# Side-chain preferences at the interface of a minibinder and a bacterial PH domain

The target is a pleckstrin homology (PH) domain-containing protein from Bacillaceae: MLSKKQALAGIQQHLIVDEIIEDSIMTHYKAESGFSGLAGNASTSGVPVKGVLASTNLRILFYGELAQELPVFREVYYKDVTDIKEKKEPFALFKSIPVYIISHKDRDTFTSRGYPDELTKLQAFFKKVQDNHLKQEENI

The starting design is a 66-residue minibinder: NELKEIERKAKLYTKSFKSFKKYVKKNYKKGFTEDELEDFIEKLQNYKDEIKYLKKQIKELKKKKQ

Here is the predicted structure of the unmutated complex.
């Protein structure tokens, strides 16, 4: 199981020249069926991947570990983001929880798994990203 | 099938947690740096949290099938 320090080390290996990490949180990435090759055969399907979600001066990054077997790396440059939204998804019997979806050429979903403290951190992270890097759409 | 996949993952994480604890016990006499010790404490907590989550999901899914 990754620590935040190990997941950040994974992020740092992907940084380019003059790229800096501005914020980071531990969260869970929802791997979809299309990631079965990263997760191995269907046995890890549907279980959220723990890792670090980070913002830099250029992009949003995620680095996590799927069952200690395969690293999961996701990236979305701010220029490629079409939308970031909170949506409610089914979670348990008679319960839905909010998740965060980054829309670009693909969709990347992050979940608090129903834990309020994780949700608060996730909400704060995306508020900072929106305020600091996506304001240009508001100025146009 | 969803229940069986989550139960399998919980067993995998529990086995991995036991292996990690065994590694720490085997190597503690060599000494750990303060950074290594902090990292191990966080990993132990992460294992506990993830196993707790999966056990909660198992209980919820068993209620759903009753």
């Amino acid at each position: 199981m990754l620590s935040k320090k190990q997941a950040l080390a994974g992020i740092q290996q992907h940084l380019i020249v003059d790229e800096i990490i501005e914020d980071s949180i531990m969260t869970h990435y929802k791997a979809e069926s299309g990631f079965s090759g990263l997760a191995g055969n269907a046995s890890t399907s549907g279980v959220p991947v723990k890792g670090v979600l980070a913002s830099t001066n250029l992009r949003i990054l995620f680095y996590g570990e799927l069952a200690q077997e395969l690293p999961v790396f996701r990236e979305v440059y701010y220029k490629d983001v079409t939308d970031i939204k909170e949506k409610k998804e089914p979670f348990a019997l008679f319960k839905s929880i909010p998740v965060y979806i980054i829309s670009h050429k693909d969709r990347d979903t992050f979940t608090s798994r129903g834990y309020p403290d994780e949700l608060t951190k996730l909400q704060a992270f995306f508020k900072k990203v929106q305020d600091n890097h996506l304001k240009q759409e508001e100025n146009i | 099938n969803e229940l069986k996949e989550i139960e399998r993952k919980a067993k995998l994480y529990t086995k991995s947690f036991k292996s990690f604890k065994k590694y720490v016990k085997k190597n503690y006499k060599k000494g750990f740096t303060e950074d290594e010790l902090e990292d191990f404490i966080e990993k132990l907590q992460n294992y506990k949290d993830e196993i707790k989550y999966l056990k909660k999901q198992i209980k919820e899914l068993k209620k759903k099938k009753q």

The binder presents two helices to the target. Helix 1 lies along the loop containing target S43, T44 and V47 and reaches toward target A67 and Q68. Helix 2 runs from the target's N-terminal residues, M1 to Q6, past its H28, K50 and R113, to its F91 and L93.

All structures, and all gains, losses and ties reported here, are computed rather than measured. Each mutant is built on and compared with the parent, the best design up to that point.

## 1. K9E/D35Q

Binder K9 rests against target T44 and V47, while binder D35 forms a salt bridge with target K5. The mutant's predicted affinity is lower than the parent's, and it is set aside. No reliable binding arrangement emerges. Losing the salt bridge or putting an acid beside a nonpolar valine could each be responsible.

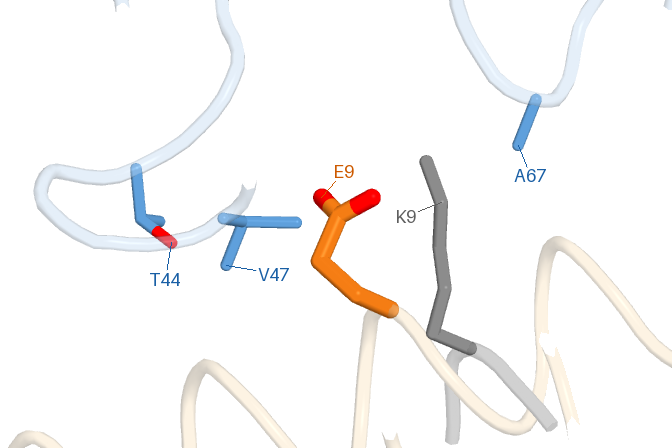
K9E beside target T44, V47 and A67, with the old side chain gray, the new one orange and target residues blue. Throughout, dashed lines are the polar contacts of just the one model drawn; the discussion ignores those that don't recur across predictions.

## 2. S16E

Binder S16, on helix 1, only grazes target Q68. With S16E the interface is predicted to bind better, and the mutant becomes the parent. Glutamate packs against target Q68 and hydrogen-bonds to its backbone, probably bridging a gap too wide for serine.

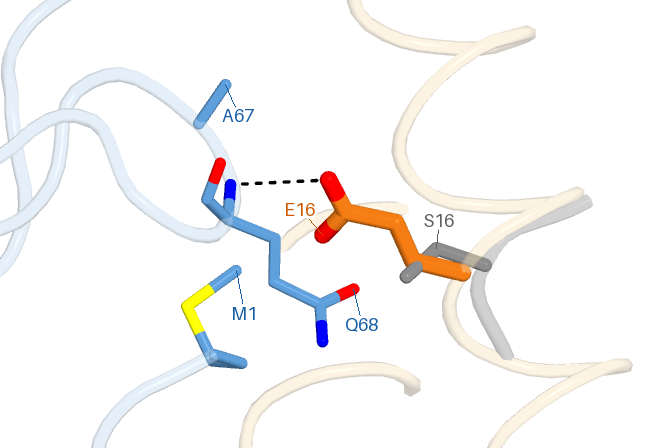
S16E with target M1, A67 and Q68.

## 3. I6V/N46H

Binder I6 makes marginal contact with target V47. Binder N46, midway along helix 2, packs against target M1 and K50 and hydrogen-bonds to the backbone of target L2. When I6V/N46H is modelled, the complex is strongly destabilized, so the parent stands. The binder cannot be placed with confidence. Histidine may fit the asparagine's niche poorly, although I6V could contribute.

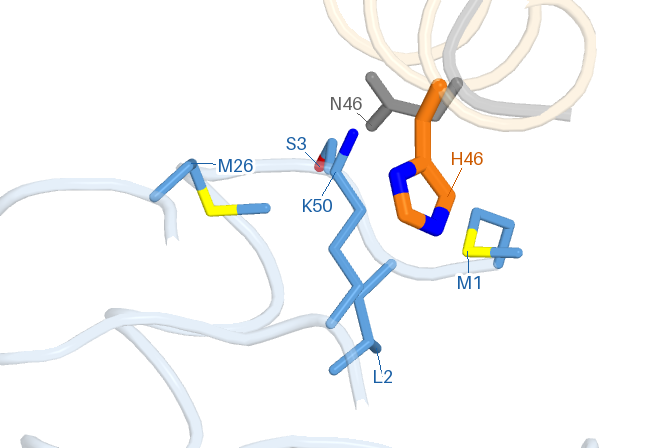
N46H overlaid on the parent's pose, near target M1, L2 and K50.

## 4. E5N/K64A

Binder E5 brushes target S43 and S45, and at the far end of the interface binder K64 leans on target L93. The mutant is predicted to be a better binder than the parent, and both mutations are kept. N5 hydrogen-bonds to the backbone of target S45, while A64 retains little contact with target L93. The new bond is a plausible source of the gain, but neither mutation is tested alone.

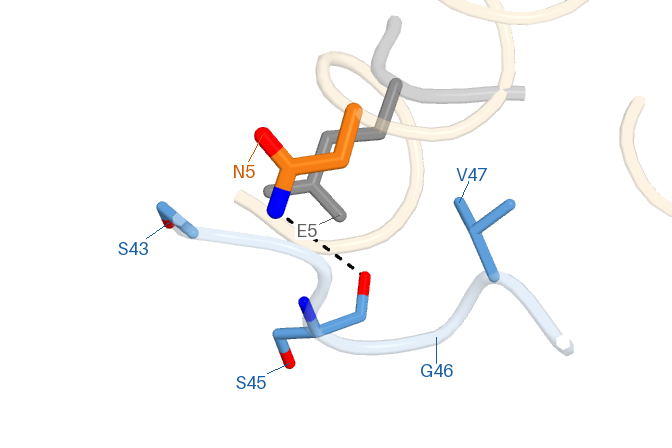
E5N with target S43, S45, G46 and V47.

## 5. Y53D

Binder Y53, on helix 2, packs against target P48 and R113. Under Y53D, the interaction is expected to be strongly disfavoured, and tyrosine stays. The model finds no dependable pose. Although aspartate might in principle pair with the arginine, it probably cannot replace the broad surface of a ring.

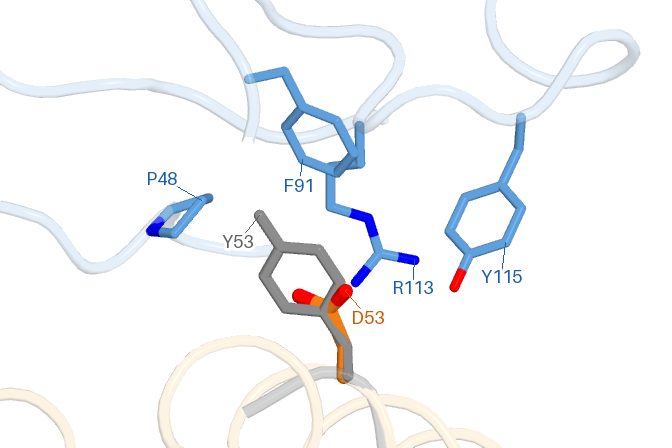
Y53D overlaid on the parent's pose, near target P48, F91, R113 and Y115.

## 6. N46Q/E50D

Binder N46 hydrogen-bonds to target K50 and the backbone of target L2. One turn away, binder E50 forms salt bridges with target K50 and R113 and a hydrogen bond with target H28. The mutant's computed affinity falls far below the parent's, and it is dropped. Its position on the target is unresolved. Each mutation preserves the functional group but changes its reach by one carbon, suggesting that at least one position needs an exact length.

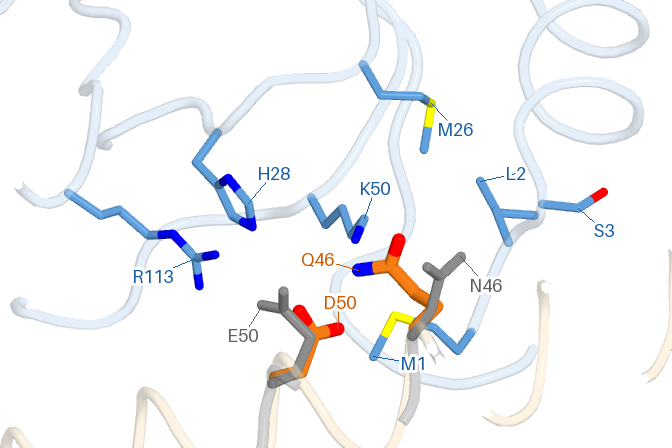
N46Q/E50D overlaid on the parent's pose, near target L2, H28, K50 and R113.

## 7. Y53L

This mutation replaces the binder ring that lies against target P48 and R113. The Y53L interface is predicted to bind worse, leaving the parent unchanged. Leucine touches target F91 and R113 but not P48, and binder E50 and K43 lose their hydrogen bonds to target H28 and Q6, respectively. Nonpolar character alone seems insufficient, perhaps because a flat ring helps seat the whole helix.

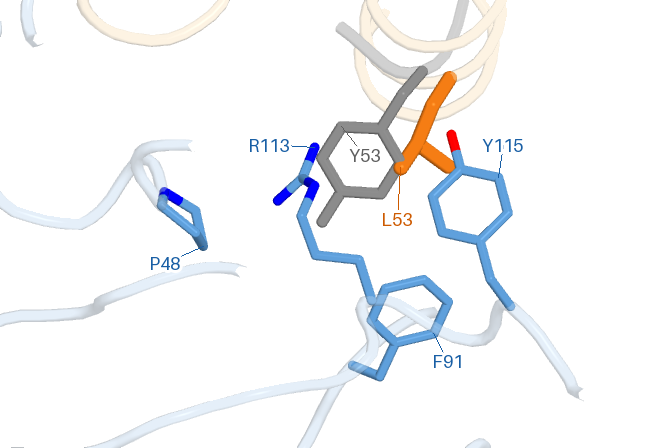
Y53L with target P48, F91, R113 and Y115.

## 8. E50T

Besides pairing with target K50 and R113, binder E50 contacts target M1 and H28. Modelling E50T greatly destabilizes the complex, and glutamate is retained. No credible pose remains. Threonine is short and neutral, so it presumably can neither reach nor balance the two positive charges.

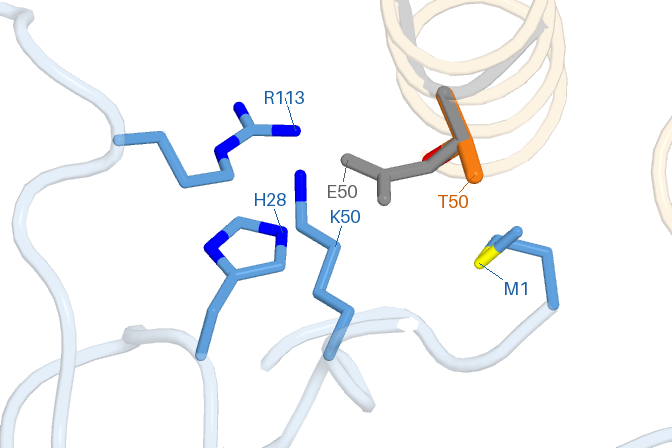
E50T overlaid on the parent's pose, near target M1, H28, K50 and R113.

## 9. D39Q/E60F

On helix 2, binder D39 hydrogen-bonds to target S3 and binder E60 rests on target A92. The mutant is predicted to be a worse binder than the parent and is not carried forward. Yet Q39 keeps the hydrogen bond and packs against target S3 and K5, while F60 spreads over target F91, A92 and L93. These added contacts do not explain the decline.

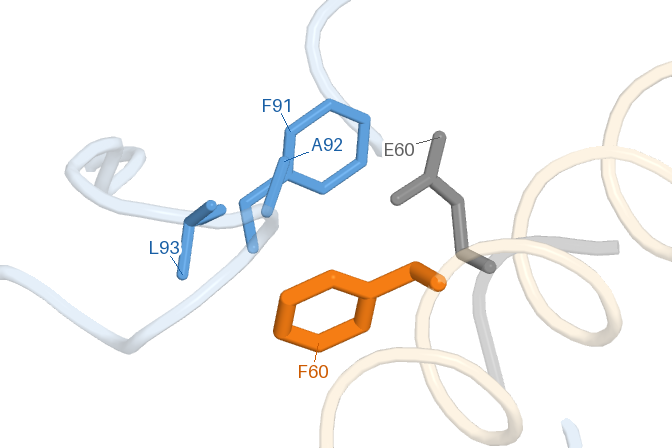
E60F with target F91, A92 and L93.

## 10. Y53W/Q57M

Binder Y53 sits against target P48 and R113, and binder Q57, a turn further along, scarcely reaches target F91. Under Y53W/Q57M, the interaction is expected to be favoured, and this mutant becomes the parent. W53 covers target P48, F91, R113 and Y115 and hydrogen-bonds to the R113 backbone, while M57 packs against target F91. The broad indole, with its NH donor, and the flexible, nonpolar methionine both appear suited to this patch, though their contributions cannot be separated.

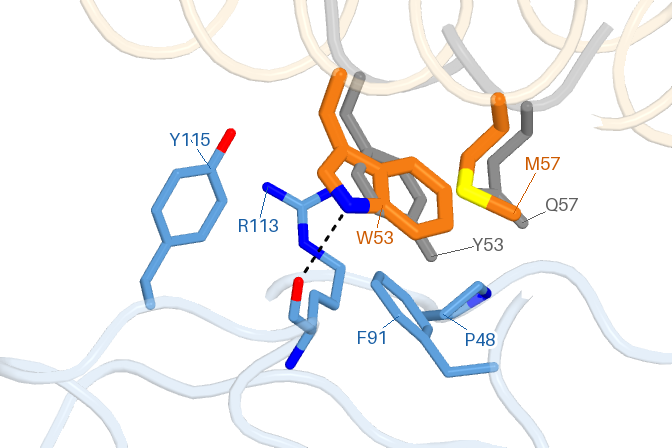
Y53W/Q57M with target P48, F91, R113 and Y115.

## 11. E42R

Binder E42 packs against target S3 and hydrogen-bonds to the backbone of target K4. Predicted affinity is far lower for E42R than for the parent, so it is discarded. The binder has no well-defined placement. Arginine cannot accept a hydrogen bond from a backbone NH, and its charge is probably unwelcome beside target K4 and K5.

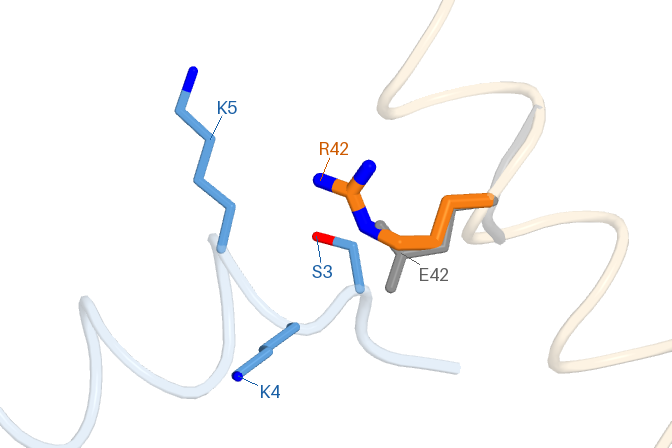
E42R overlaid on the parent's pose, near target S3, K4 and K5.

## 12. E16D/E60K

Binder E16 hydrogen-bonds to the backbone of target Q68 but lies near the like charge of target E65. Binder E60 now only skims target A92. The E16D/E60K interface is predicted to bind far worse, and neither mutation is kept. D16 hardly reaches target Q68, K60 packs against target A92, and binder W53 loses its backbone hydrogen bond to target R113. Aspartate may be too short, but the charge reversal at position 60 could also matter.

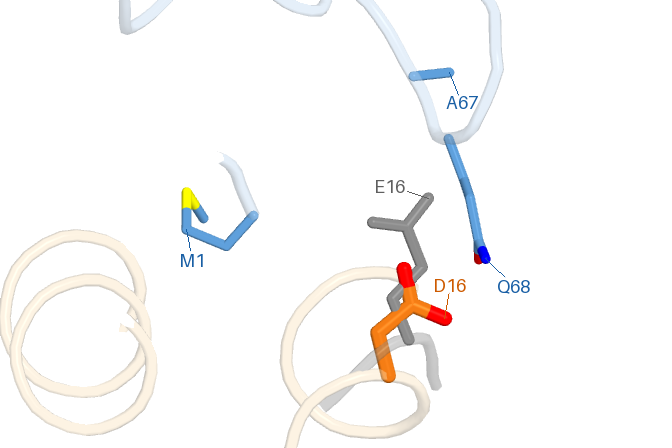
E16D with target M1, A67 and Q68.

## 13. I6F/K9V

Binder I6 is only just in contact with target V47, whereas binder K9 packs against it and hydrogen-bonds to the backbone of target L66. When I6F/K9V is modelled, the complex is stabilized, making this the new parent. Both new side chains pack against target V47, V9 also meets target T44, and binder R8 gains a hydrogen bond to the backbone of target S43. Better nonpolar coverage of the loop seems to outweigh the hydrogen bonds lost at binder positions 9 and 39.

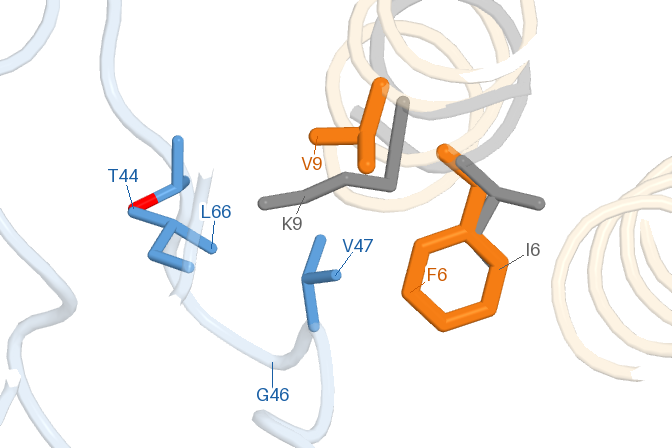
I6F/K9V with target T44, G46, V47 and L66.

## 14. E16L/N46F

Binder E16 engages the backbone of target Q68, and binder N46 bonds to target K50 and the L2 backbone. The mutant is predicted to be a much worse binder than the parent and is rejected. No trustworthy pose is obtained. Neither new side chain can form these hydrogen bonds, and phenylalanine may also crowd the target's N-terminus.

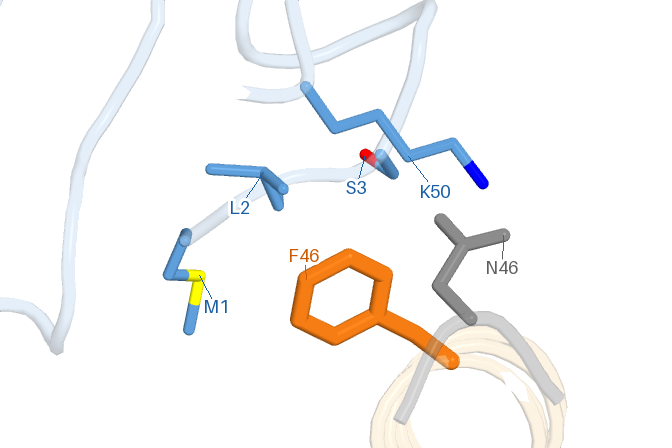
N46F with target M1, L2, S3 and K50.

## 15. E16Q/Y47F

Binder E16 and Y47 hydrogen-bond to the backbones of target Q68 and M1, respectively. Under E16Q/Y47F, the interaction is expected to be disfavoured, so the parent is retained. F47 still packs against target M1 but lacks the bonding hydroxyl, and Q16 only brushes target A67 and Q68. Either lost bond could account for the decline.

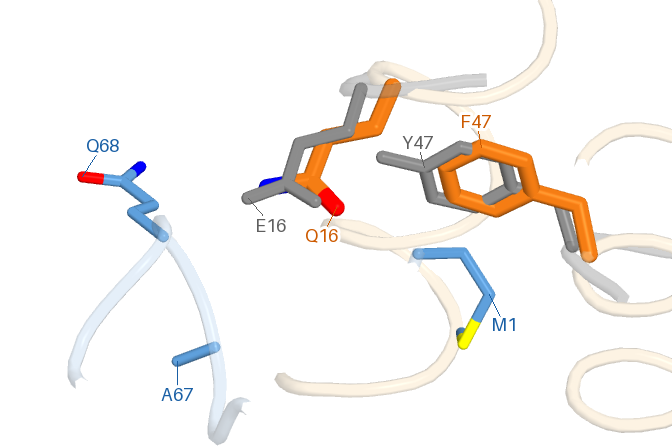
E16Q/Y47F with target M1, A67 and Q68.

## 16. L61M

Binder L61, late in helix 2, has no persistent contact with the target. The computed affinity of L61M is about the same as the parent's, and leucine stays. Methionine does reach target F91, but this peripheral contact apparently adds little.

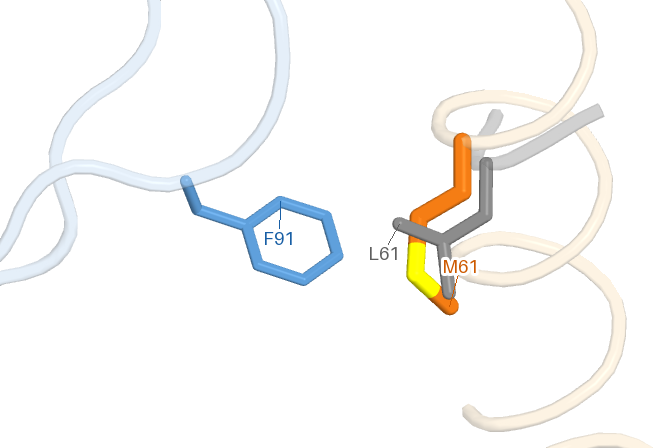
L61M with target F91.

## 17. K43S/W53E

Binder K43 lies against target S3 and Q6, while binder W53 covers target P48, R113 and Y115. The K43S/W53E interface is predicted to bind worse, and the mutant is set aside. S43 of the binder hydrogen-bonds to target Q6 and the M1 backbone. E53 bonds to target Y115 but loses target P48 and the R113 backbone, and binder N46 no longer bonds to target K50. The result fits a preference for a ring at position 53, although K43S may share responsibility.

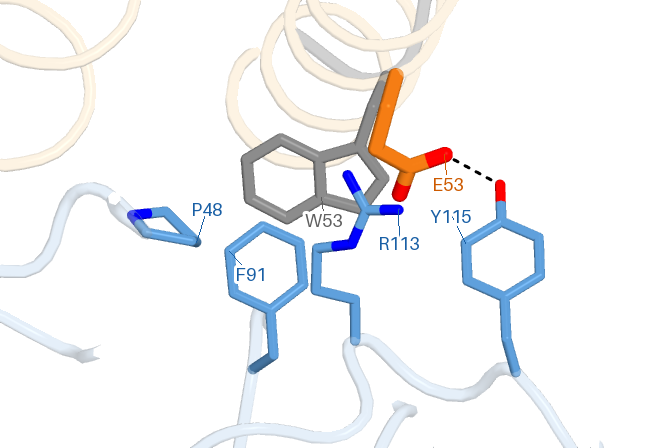
W53E with target P48, F91, R113 and Y115.

## 18. N5Y/E16D

Binder N5 packs against target S43 and T44 and bonds to the S45 backbone, while binder E16 bonds to the backbone of target Q68. Modelling N5Y/E16D destabilizes the complex, so the parent stands. Y5 lies against target V47 instead, and D16 merely grazes target A67. Binder R8 and W53 also lose their hydrogen bonds to the target backbone, and together these losses probably outweigh the new contacts.

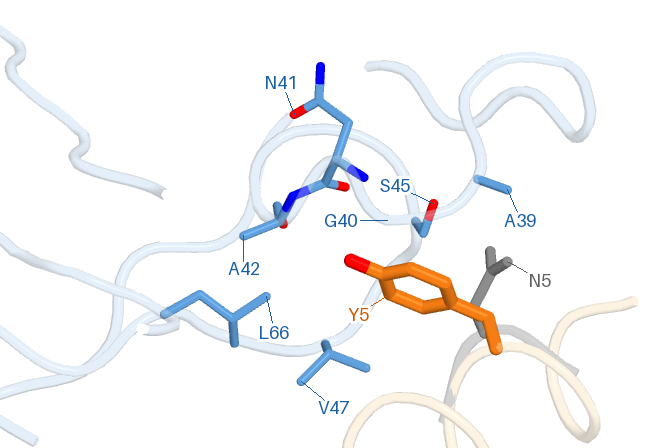
N5Y with target A42, S45, V47 and L66.

## The final design and what the target wants

The best design overall is mutant 13, which carries E5N/I6F/K9V/S16E/Y53W/Q57M/K64A. It has a confidently modelled interface and is predicted to bind far better than the starting design.

Its sequence is: NELKNFERVAKLYTKEFKSFKKYVKKNYKKGFTEDELEDFIEKLQNYKDEIKWLKKMIKELKKAKQ

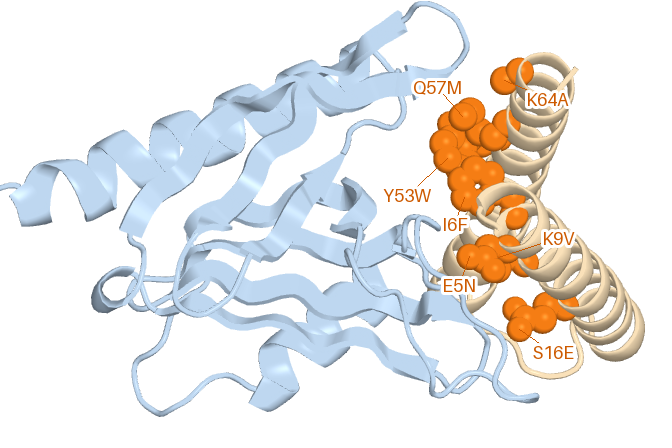
The final complex, with the target pale blue, the binder pale orange and side chains that differ from the start as orange spheres.

On helix 2, the predictions favor a precise polar core. Binder E50 supplies a long acidic side chain for target K50 and R113, and binder E42 meets the backbone of target K4. Binder N46 and Y47 hydrogen-bond to the target's N-terminal backbone, although they are only varied alongside other mutations. Further along, a large aromatic residue at binder position 53 suits target P48, R113 and Y115, with the best result coming from tryptophan paired with M57 against target F91.

On helix 1, the predictions favor nonpolar side chains at positions 6 and 9 around target V47, flanked by residues that bond to the target backbone: asparagine at 5 and glutamate at 16. Of these, only the glutamate's benefit is isolated.

The models argue against a positive charge at binder position 42, a short side chain at 50, a bulkier one at 46 and loss of the ring at 53. Extra contacts from positions 60 and 61 bring no predicted gain in the mutants tried, so a larger contact area is not in itself a sign of a better design.